The target is a GGDEF domain-containing protein from Marinobacter.

Target sequence: MSVIAIDFDHFKAVNDTHGHNVGDPVLVEVASVFRQFSRDRDLVARFGGEEFVILLPGADLAEAFGCAERIRNAVEAMIIDGGDGLAVQVTVSVGVAEVNPLLESVEGAVKRADRSLYEAKAGGRNRVCGYDVPAGKALPT

Starting antibody Fv, with each chain numbered sequentially (H: marks heavy-chain residues, L: light-chain residues, and target residues have no prefix): VH: QVQLVQSGAEVKKPGSSVKVSCKASGGSFRDSINSWVRQAPGQGLEWMGGIFPFSGNTNYAQKFQGRVTITADESTSTAYMELSSLRSEDTAVYYCARTEFGEPYFAFWGQGTLVTVSS VL: DIQMTQSPSSLSASVGDRVTITCRASQSVYDDLNWYQQKPGKAPKLLIYAADNLESGVPSRFSGSGSGTDFTLTISSLQPEDFATYYCQQDDGQPLTFGQGTKVEIK

The two are predicted to dock like this:
Amino acid sequence: MSVIAIDFDHFKAVNDTHGHNVGDPVLVEVASVFRQFSRDRDLVARFGGEEFVILLPGADLAEAFGCAERIRNAVEAMIIDGGDGLAVQVTVSVGVAEVNPLLESVEGAVKRADRSLYEAKAGGRNRVCGYDVPAGKALPT
Amino acid sequence: QVQLVQSGAEVKKPGSSVKVSCKASGGSFRDSINSWVRQAPGQGLEWMGGIFPFSGNTNYAQKFQGRVTITADESTSTAYMELSSLRSEDTAVYYCARTEFGEPYFAFWGQGTLVTVSS
Amino acid sequence: DIQMTQSPSSLSASVGDRVTITCRASQSVYDDLNWYQQKPGKAPKLLIYAADNLESGVPSRFSGSGSGTDFTLTISSLQPEDFATYYCQQDDGQPLTFGQGTKVEIK
Repeated sequence: MSVIAIDFDHFKAVNDTHGHNVGDPVLVEVASVFRQFSRDRDLVARFGGEEFVILLPGADLAEAFGCAERIRNAVEAMIIDGGDGLAVQVTVSVGVAEVNPLLESVEGAVKRADRSLYEAKAGGRNRVCGYDVPAGKALPT
Repeated sequence: QVQLVQSGAEVKKPGSSVKVSCKASGGSFRDSINSWVRQAPGQGLEWMGGIFPFSGNTNYAQKFQGRVTITADESTSTAYMELSSLRSEDTAVYYCARTEFGEPYFAFWGQGTLVTVSS
Repeated sequence: DIQMTQSPSSLSASVGDRVTITCRASQSVYDDLNWYQQKPGKAPKLLIYAADNLESGVPSRFSGSGSGTDFTLTISSLQPEDFATYYCQQDDGQPLTFGQGTKVEIK
């Protein structure tokens, strides 16, 4: 199992510039991309205004990273109709983590994905970060 | 509260290397990006690079690529910056700076380390 | 690289004056713009983050405004302890970059 943590880049700027009447439909359209790239067994969950988590049962880190990159690329390519000829573009930053069921819970893997998400944002946004935990090392708590 | 304590001032000859330490107390060392910023005498602030201790990943400003190495030791909550092939223009105060829990801005700064490069 | 240009490079002012410092980015940094104060021989101190958020413990006479490429730091009533050098800094992308600084001096 793997976890994908997603956050919208500069979403406050969309709302500040165009208002919630534009921002809310943008969230809806982008969230539909998360579901388009999900399998029947995957779980897409919203954890805040612009924060999303995807659970990928049976996926390893490489598979999760590939899924996350396809999502990020698809969102980057979107041009969203904001009304009255307004075109809105957004990007997402993404963190991924593979659950090690011998060493951690799903909540632990979500926390690790969230740390990789922070790294993606700090690295310039619009990117995917993740890492392998070396075998035999204690996972971060 | 987070505190950052840096190693003492150093005098170096051209062509040598310097390694400056930054020991953190308080907060989560692993979950914060540790960055290095320098200031030449009478000049402004210049970001050199940083490390995310959780992943071990580093990023360096292109100007310092190949000369700077930033490392972190979680067991001592200490970040290190090593600058090699020193020149006189590397004379500066070197600051470590740190974010708070996933925040992108530098809320915490070390006291600075003066490195003087002279013959 | 995102270039940050501050204006003015220095200014002289009296206690009680309203002081305005501007910062211009070479491309949009959205609201990813921070302001720091530095006194001689001391490390920089964070004043404002994300363009207009006052850091805890910073006096309310400091304020930030702007978005995109144009940003302003305002000191509504200058106090003796505010004579320092001020830097803007973007954290939108790497390399992180600072303005060249604005020195605020006693008139």

All structures here, and all verdicts on whether binding rises, falls or holds, are computed rather than measured.

## Variant 1: H:31

How does H:Asp31 to Asn look for binding?

Prediction: Poor; binding deteriorates. In CDR-H1, H:Asp31 lies against Arg115, on a target helix, and forms a salt bridge with it. Asn is similar in size but uncharged, and it only grazes Arg115 and Tyr118. The lost charge pairing is the likely cost. The starting design remains the incumbent, the best design so far.

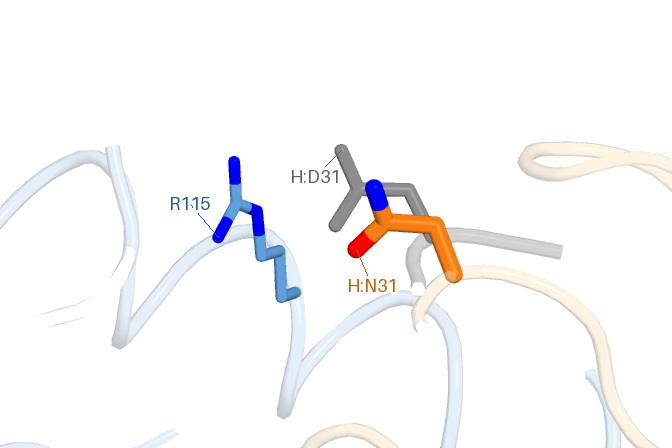
H:Asp31 to Asn beside Arg115, with the old side chain gray, the new one orange and the target's residues blue. Dashes in these pictures mark polar contacts in a single prediction; the text goes by what most predictions agree on, which may be fewer bonds.

## Variant 2: H:99 and H:101

Would H:Thr99 to Arg, together with H:Phe101 to Tyr, help or hurt the interaction with the target?

Prediction: Neither, really. In CDR-H3, H:Thr99 hydrogen-bonds to Tyr118, and Arg keeps a bond to that residue through the backbone. H:Phe101 has no lasting contact, whereas Tyr rests against Arg115 and Tyr118 and hydrogen-bonds to Asp114. These added contacts bring no clear predicted gain. The substitutions may offset each other, or both may matter little. Neither is kept.

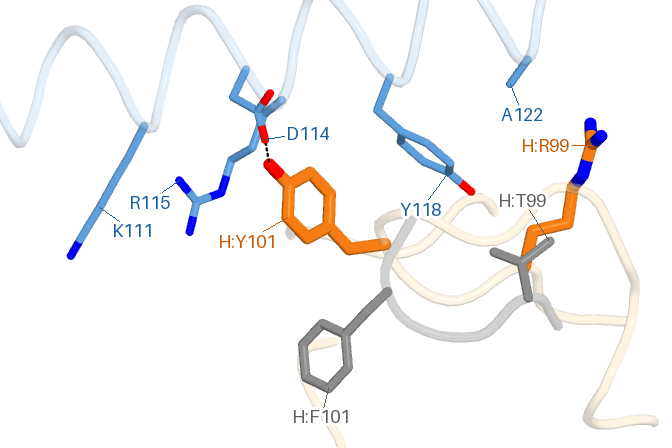
H:Phe101 to Tyr and H:Thr99 to Arg, with Asp114, Arg115 and Tyr118.

## Variant 3: H:52

How does substituting H:Phe52 to Asn alter the interaction between binder and target?

Prediction: The interaction is greatly diminished. The ring of H:Phe52, in CDR-H2, lies across Arg115, Tyr118 and Glu119. With Asn, the model cannot place the binder reliably, so there are no new contacts to read. A small polar side chain probably cannot replace the broad surface that the ring lays on this helix. The incumbent stands.

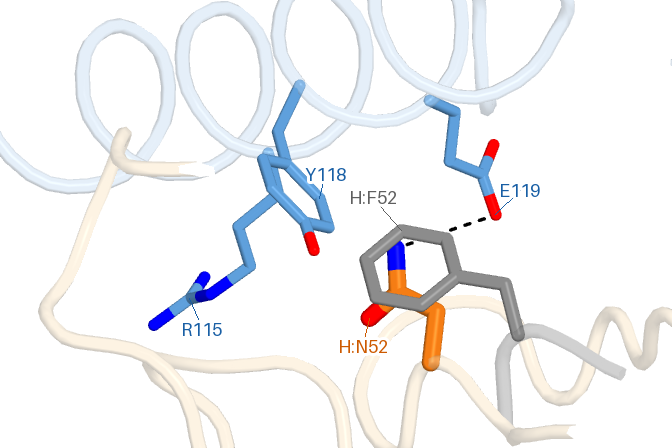
H:Phe52 to Asn, with Arg115, Tyr118 and Glu119.

## Variant 4: L:94

Is L:Gln94 to Leu deleterious to binding of the target?

Prediction: No; it is advantageous. L:Gln94, in CDR-L3, hydrogen-bonds to the backbone of Ala122. Leu gives up that bond and settles against Gly123. Glycine has no side chain, leaving the helix surface open to a close nonpolar fit, which may be worth more than a hydrogen bond that competes with water. This variant becomes the incumbent.

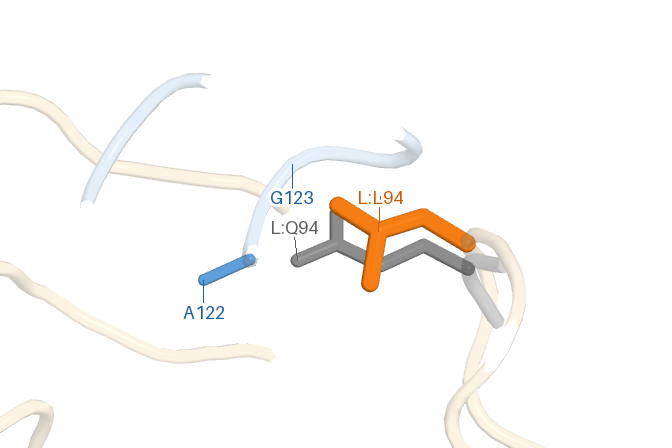
L:Gln94 to Leu beside Ala122 and Gly123.

## Variant 5: H:52 and L:32

Would H:Phe52 to Tyr, with L:Asp32 to Gln, be a step backward for this binder?

Prediction: No, a step forward. H:Tyr52 preserves the ring's contacts with Arg115, Tyr118 and Glu119 and adds a hydrogen bond to the Arg115 backbone. In CDR-L1, L:Asp32 has a hydrogen bond to His10 and a salt bridge with Arg125; Gln has only a hydrogen bond to Arg125. Elsewhere, H:Arg30 gains a hydrogen bond to Tyr131.

Adding a hydroxyl while keeping the ring is a plausible benefit, but the credit cannot be divided between the substitutions. Both enter the incumbent.

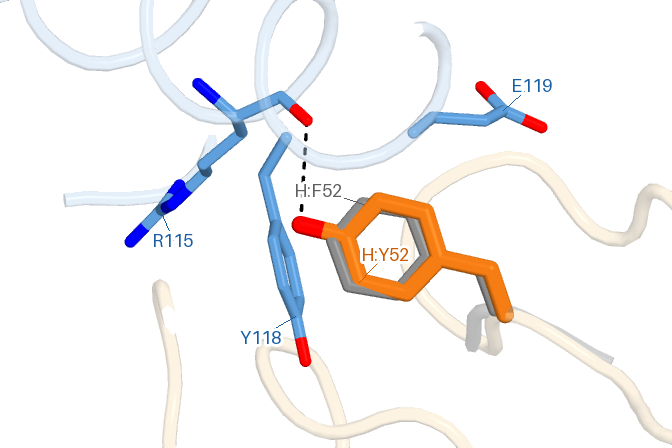
H:Phe52 to Tyr, with Arg115, Tyr118 and Glu119.

## Variant 6: H:57, H:100 and L:30

How do H:Asn57 to Arg, H:Glu100 to Tyr and L:Tyr30 to His look for binding?

Prediction: Very poor; binding deteriorates sharply. In the incumbent, H:Asn57 in CDR-H2 touches and hydrogen-bonds to Glu119, the H:Glu100 backbone bonds to Tyr118, and L:Tyr30 covers His10 and Ala13. The variant has no dependable bound structure. Arg could in principle pair with Glu119, but may be too long for the space Asn occupies. Any of the substitutions could be responsible, and none is kept.

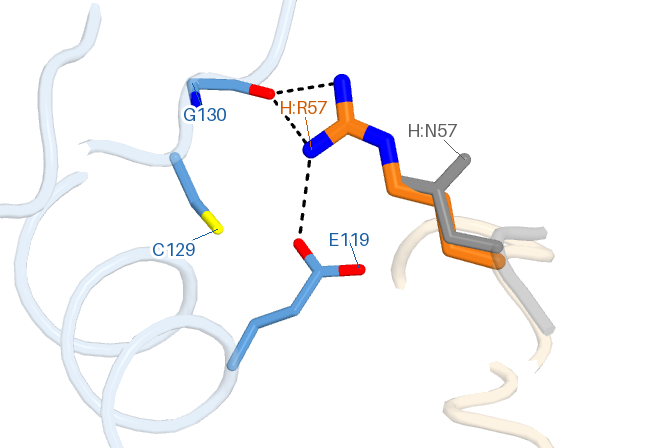
H:Asn57 to Arg near Glu119.

## Variant 7: H:30 and H:55

Would H:Arg30 to Tyr and H:Ser55 to Gly help or hurt the interaction?

Prediction: Hurt, and badly. H:Arg30 hydrogen-bonds to Tyr131 and touches Pro140, both in target loops. Tyr keeps the Pro140 contact and reaches Arg115, but loses the bond. H:Ser55 hydrogen-bonds to Glu119, whereas Gly, lacking a hydroxyl, merely brushes Tyr131. The new ring contact seems not to repay the lost polar bonds, though each substitution's share is unknown. The incumbent is unchanged.

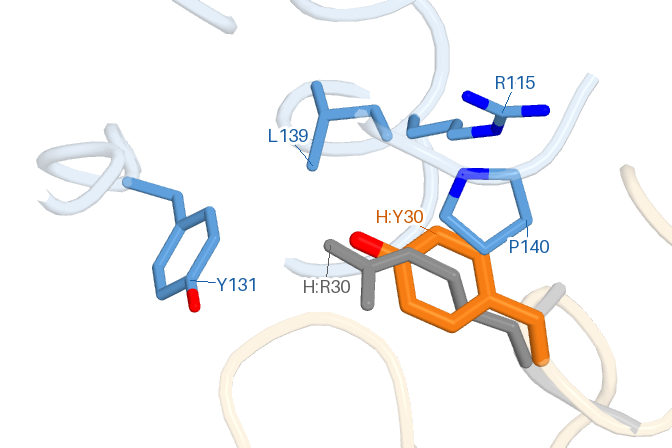
H:Arg30 to Tyr, with Arg115, Tyr131 and Pro140.

## Variant 8: H:57 and H:101

How do H:Asn57 to Lys and H:Phe101 to Leu alter the interaction with the target?

Prediction: The interaction is much weaker. Lys still touches Glu119, but loses the hydrogen bond of Asn and forms no salt bridge in return. H:Phe101, which in this incumbent lies against Asp114, Arg115 and Tyr118, gives way to a Leu with no stable contact. The bonds from H:Arg30 to Tyr131 and from the H:Glu100 backbone to Tyr118 also disappear.

Opposite charges evidently do not guarantee a pairing, and Leu may lack the reach and flat face of a ring. Both substitutions are dropped.

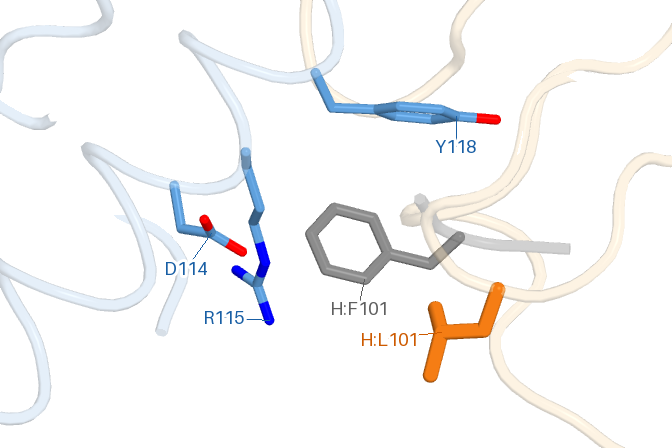
H:Phe101 to Leu, with Asp114, Arg115 and Tyr118.

## Variant 9: H:52 and H:101

Is H:Tyr52 to Glu, combined with H:Phe101 to Trp, deleterious to binding?

Prediction: Yes, severely so. Both original rings lie against Arg115 and Tyr118, and without them the model finds no convincing arrangement. Glu removes an aromatic surface and brings negative charge near Glu119, while Trp may be too bulky. Since losing the H:52 ring alone is already costly in variant 3, this result says little about Trp. The incumbent stays.

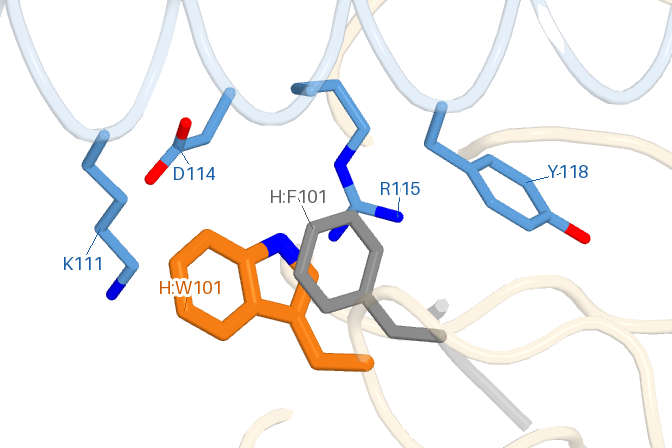
H:Phe101 to Trp, with Asp114, Arg115 and Tyr118.

## Variant 10: H:52, L:31 and L:92

Would H:Tyr52 to Glu, L:Asp31 to Pro and L:Asp92 to Asn be a step backward?

Prediction: Yes, binding worsens greatly. In the incumbent, L:Asp31 forms a salt bridge with Lys12. L:Asp92 hydrogen-bonds to His10 and holds Arg125 through a salt bridge and a backbone hydrogen bond. The variant, whose placement is too uncertain to interpret, lacks these acidic groups as well as the H:52 ring. The missing ring might suffice to explain the result, so the value of the light-chain charges remains open. Nothing is carried forward.

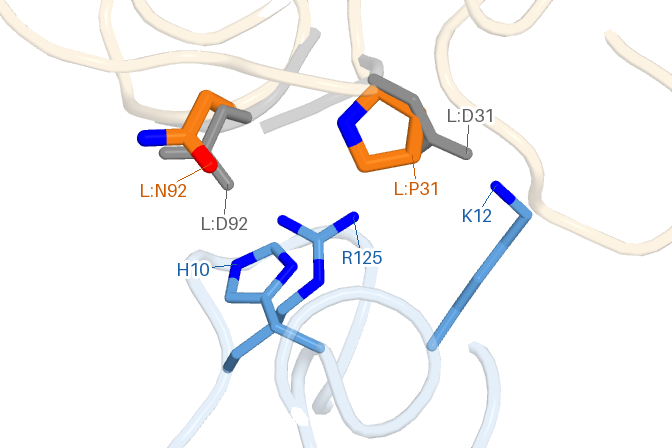
L:Asp92 to Asn and L:Asp31 to Pro, laid onto the earlier design's pose, with His10, Lys12 and Arg125.

## Variant 11: H:52, L:91 and L:94

How do H:Tyr52 to Asn, L:Asp91 to Asn and L:Leu94 to Val look for binding?

Prediction: Very poor; binding falls steeply. L:Asp91 only skims Arg125 in the incumbent, and L:Leu94 meets Gly123, which the shorter Val might not reach. No trustworthy complex emerges to check this. Asn at H:52 is the main suspect, given its effect alone in variant 3. The incumbent holds.

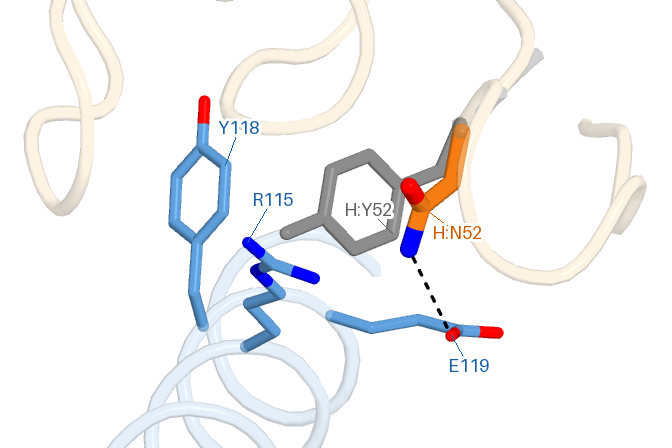
H:Tyr52 to Asn, with Arg115, Tyr118 and Glu119.

## Variant 12: H:99, H:101 and H:104

Would H:Thr99 to Ile, H:Phe101 to Tyr and H:Pro104 to Leu help or hurt the interaction?

Prediction: Help. Ile loses the Thr hydrogen bond and scarcely meets Tyr118. H:Tyr101 stays against Arg115 and Tyr118 and adds a hydrogen bond to Asp114. H:Pro104 has no consistent contact, but Leu reaches Ala122, a natural nonpolar partner. Meanwhile, the bonds from H:Tyr52 to the Arg115 backbone and from L:Gln32 to Arg125 are lost.

The new CDR-H3 contacts appear to outweigh these losses. H:Tyr101 also occurs in the neutral variant 2, so the predicted gain cannot be assigned to it alone. All three substitutions join the incumbent.

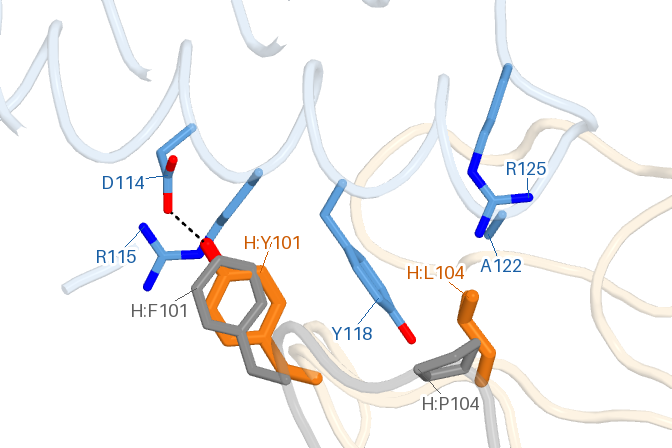
H:Phe101 to Tyr and H:Pro104 to Leu, with Asp114, Arg115, Tyr118 and Ala122.

## Variant 13: H:101

How does substituting H:Tyr101 to His alter the interaction between binder and target?

Prediction: The interaction is sharply diminished. His retains contact with Tyr118 but loses both the Arg115 contact and the hydrogen bond to Asp114. A new contact between L:Gln32 and Arg125 does not compensate. The smaller, more polar ring probably cannot span the patch that Tyr covers. H:Tyr101 stays.

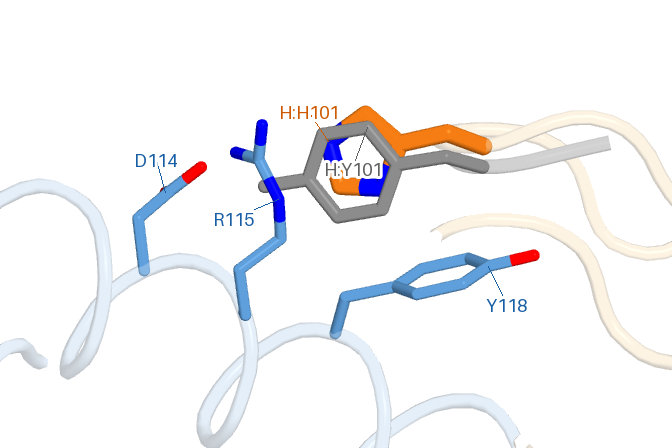
H:Tyr101 to His, with Asp114, Arg115 and Tyr118.

## Variant 14: H:55, H:99 and H:102

Are H:Ser55 to Pro, H:Ile99 to Leu and H:Gly102 to Lys deleterious to binding?

Prediction: Yes, strongly. In the incumbent, H:Ser55 hydrogen-bonds to Glu119, while H:Ile99 and H:Gly102 sit at the fringe of Tyr118. The model yields no credible binding geometry for the variant. Pro removes the hydroxyl and constrains CDR-H2, and Lys adds bulk where glycine may let CDR-H3 turn, but the cause cannot be isolated. None is kept.

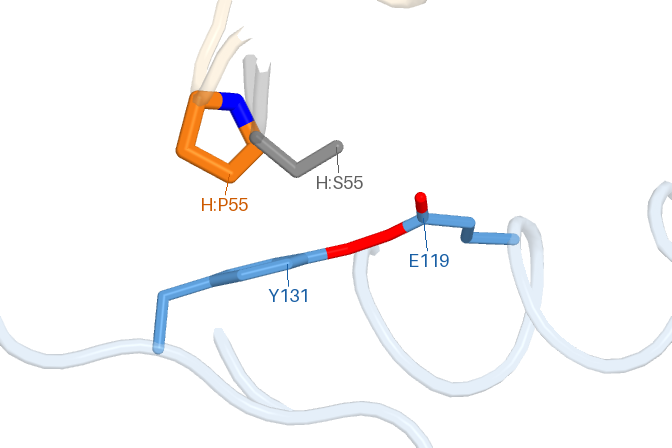
H:Ser55 to Pro, laid onto the earlier design's pose, with Glu119 and Tyr131.

## What the predictions favor

The best design is variant 12, which carries H:Tyr52, H:Ile99, H:Tyr101, H:Leu104, L:Gln32 and L:Leu94. Its interface is modelled with confidence, and it is predicted to bind far better than the starting design.

Final sequence: VH: QVQLVQSGAEVKKPGSSVKVSCKASGGSFRDSINSWVRQAPGQGLEWMGGIYPFSGNTNYAQKFQGRVTITADESTSTAYMELSSLRSEDTAVYYCARIEYGELYFAFWGQGTLVTVSS VL: DIQMTQSPSSLSASVGDRVTITCRASQSVYDQLNWYQQKPGKAPKLLIYAADNLESGVPSRFSGSGSGTDFTLTISSLQPEDFATYYCQQDDGLPLTFGQGTKVEIK

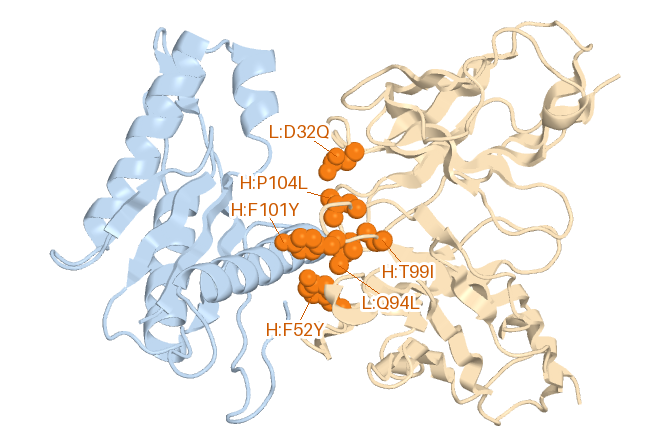
The whole final complex, with the target pale blue, the binder pale orange and side chains that differ from the start as orange spheres.

The predictions favor a binder that covers the helix from Arg112 to Gly123 with aromatic rings. Phe or Tyr at H:52 lies over Tyr118 and Glu119, and Tyr at H:101 covers Arg115 and Tyr118 while bonding to Asp114. H:Ile33 and H:Phe54 extend this surface, although neither is varied here. At the Ala122 and Gly123 end, nonpolar side chains are favored: Leu at L:94 on its own evidence, and Leu at H:104 as part of a combination.

Around this core, the predictions favor an acid at H:31 for Arg115 and short hydrogen-bond donors at H:55 and H:57 for Glu119. On the light chain, L:Asp92 engages His10 and Arg125, and L:Tyr30 covers His10 and Ala13. The case for these last four positions is weaker, since they change only alongside other residues.

The clearest substitutions to avoid are Asn at H:31 or H:52 and His at H:101. Glu at H:52, Leu at H:101 and long basic side chains at H:57 are also suspect, appearing only in combinations predicted to bind far worse.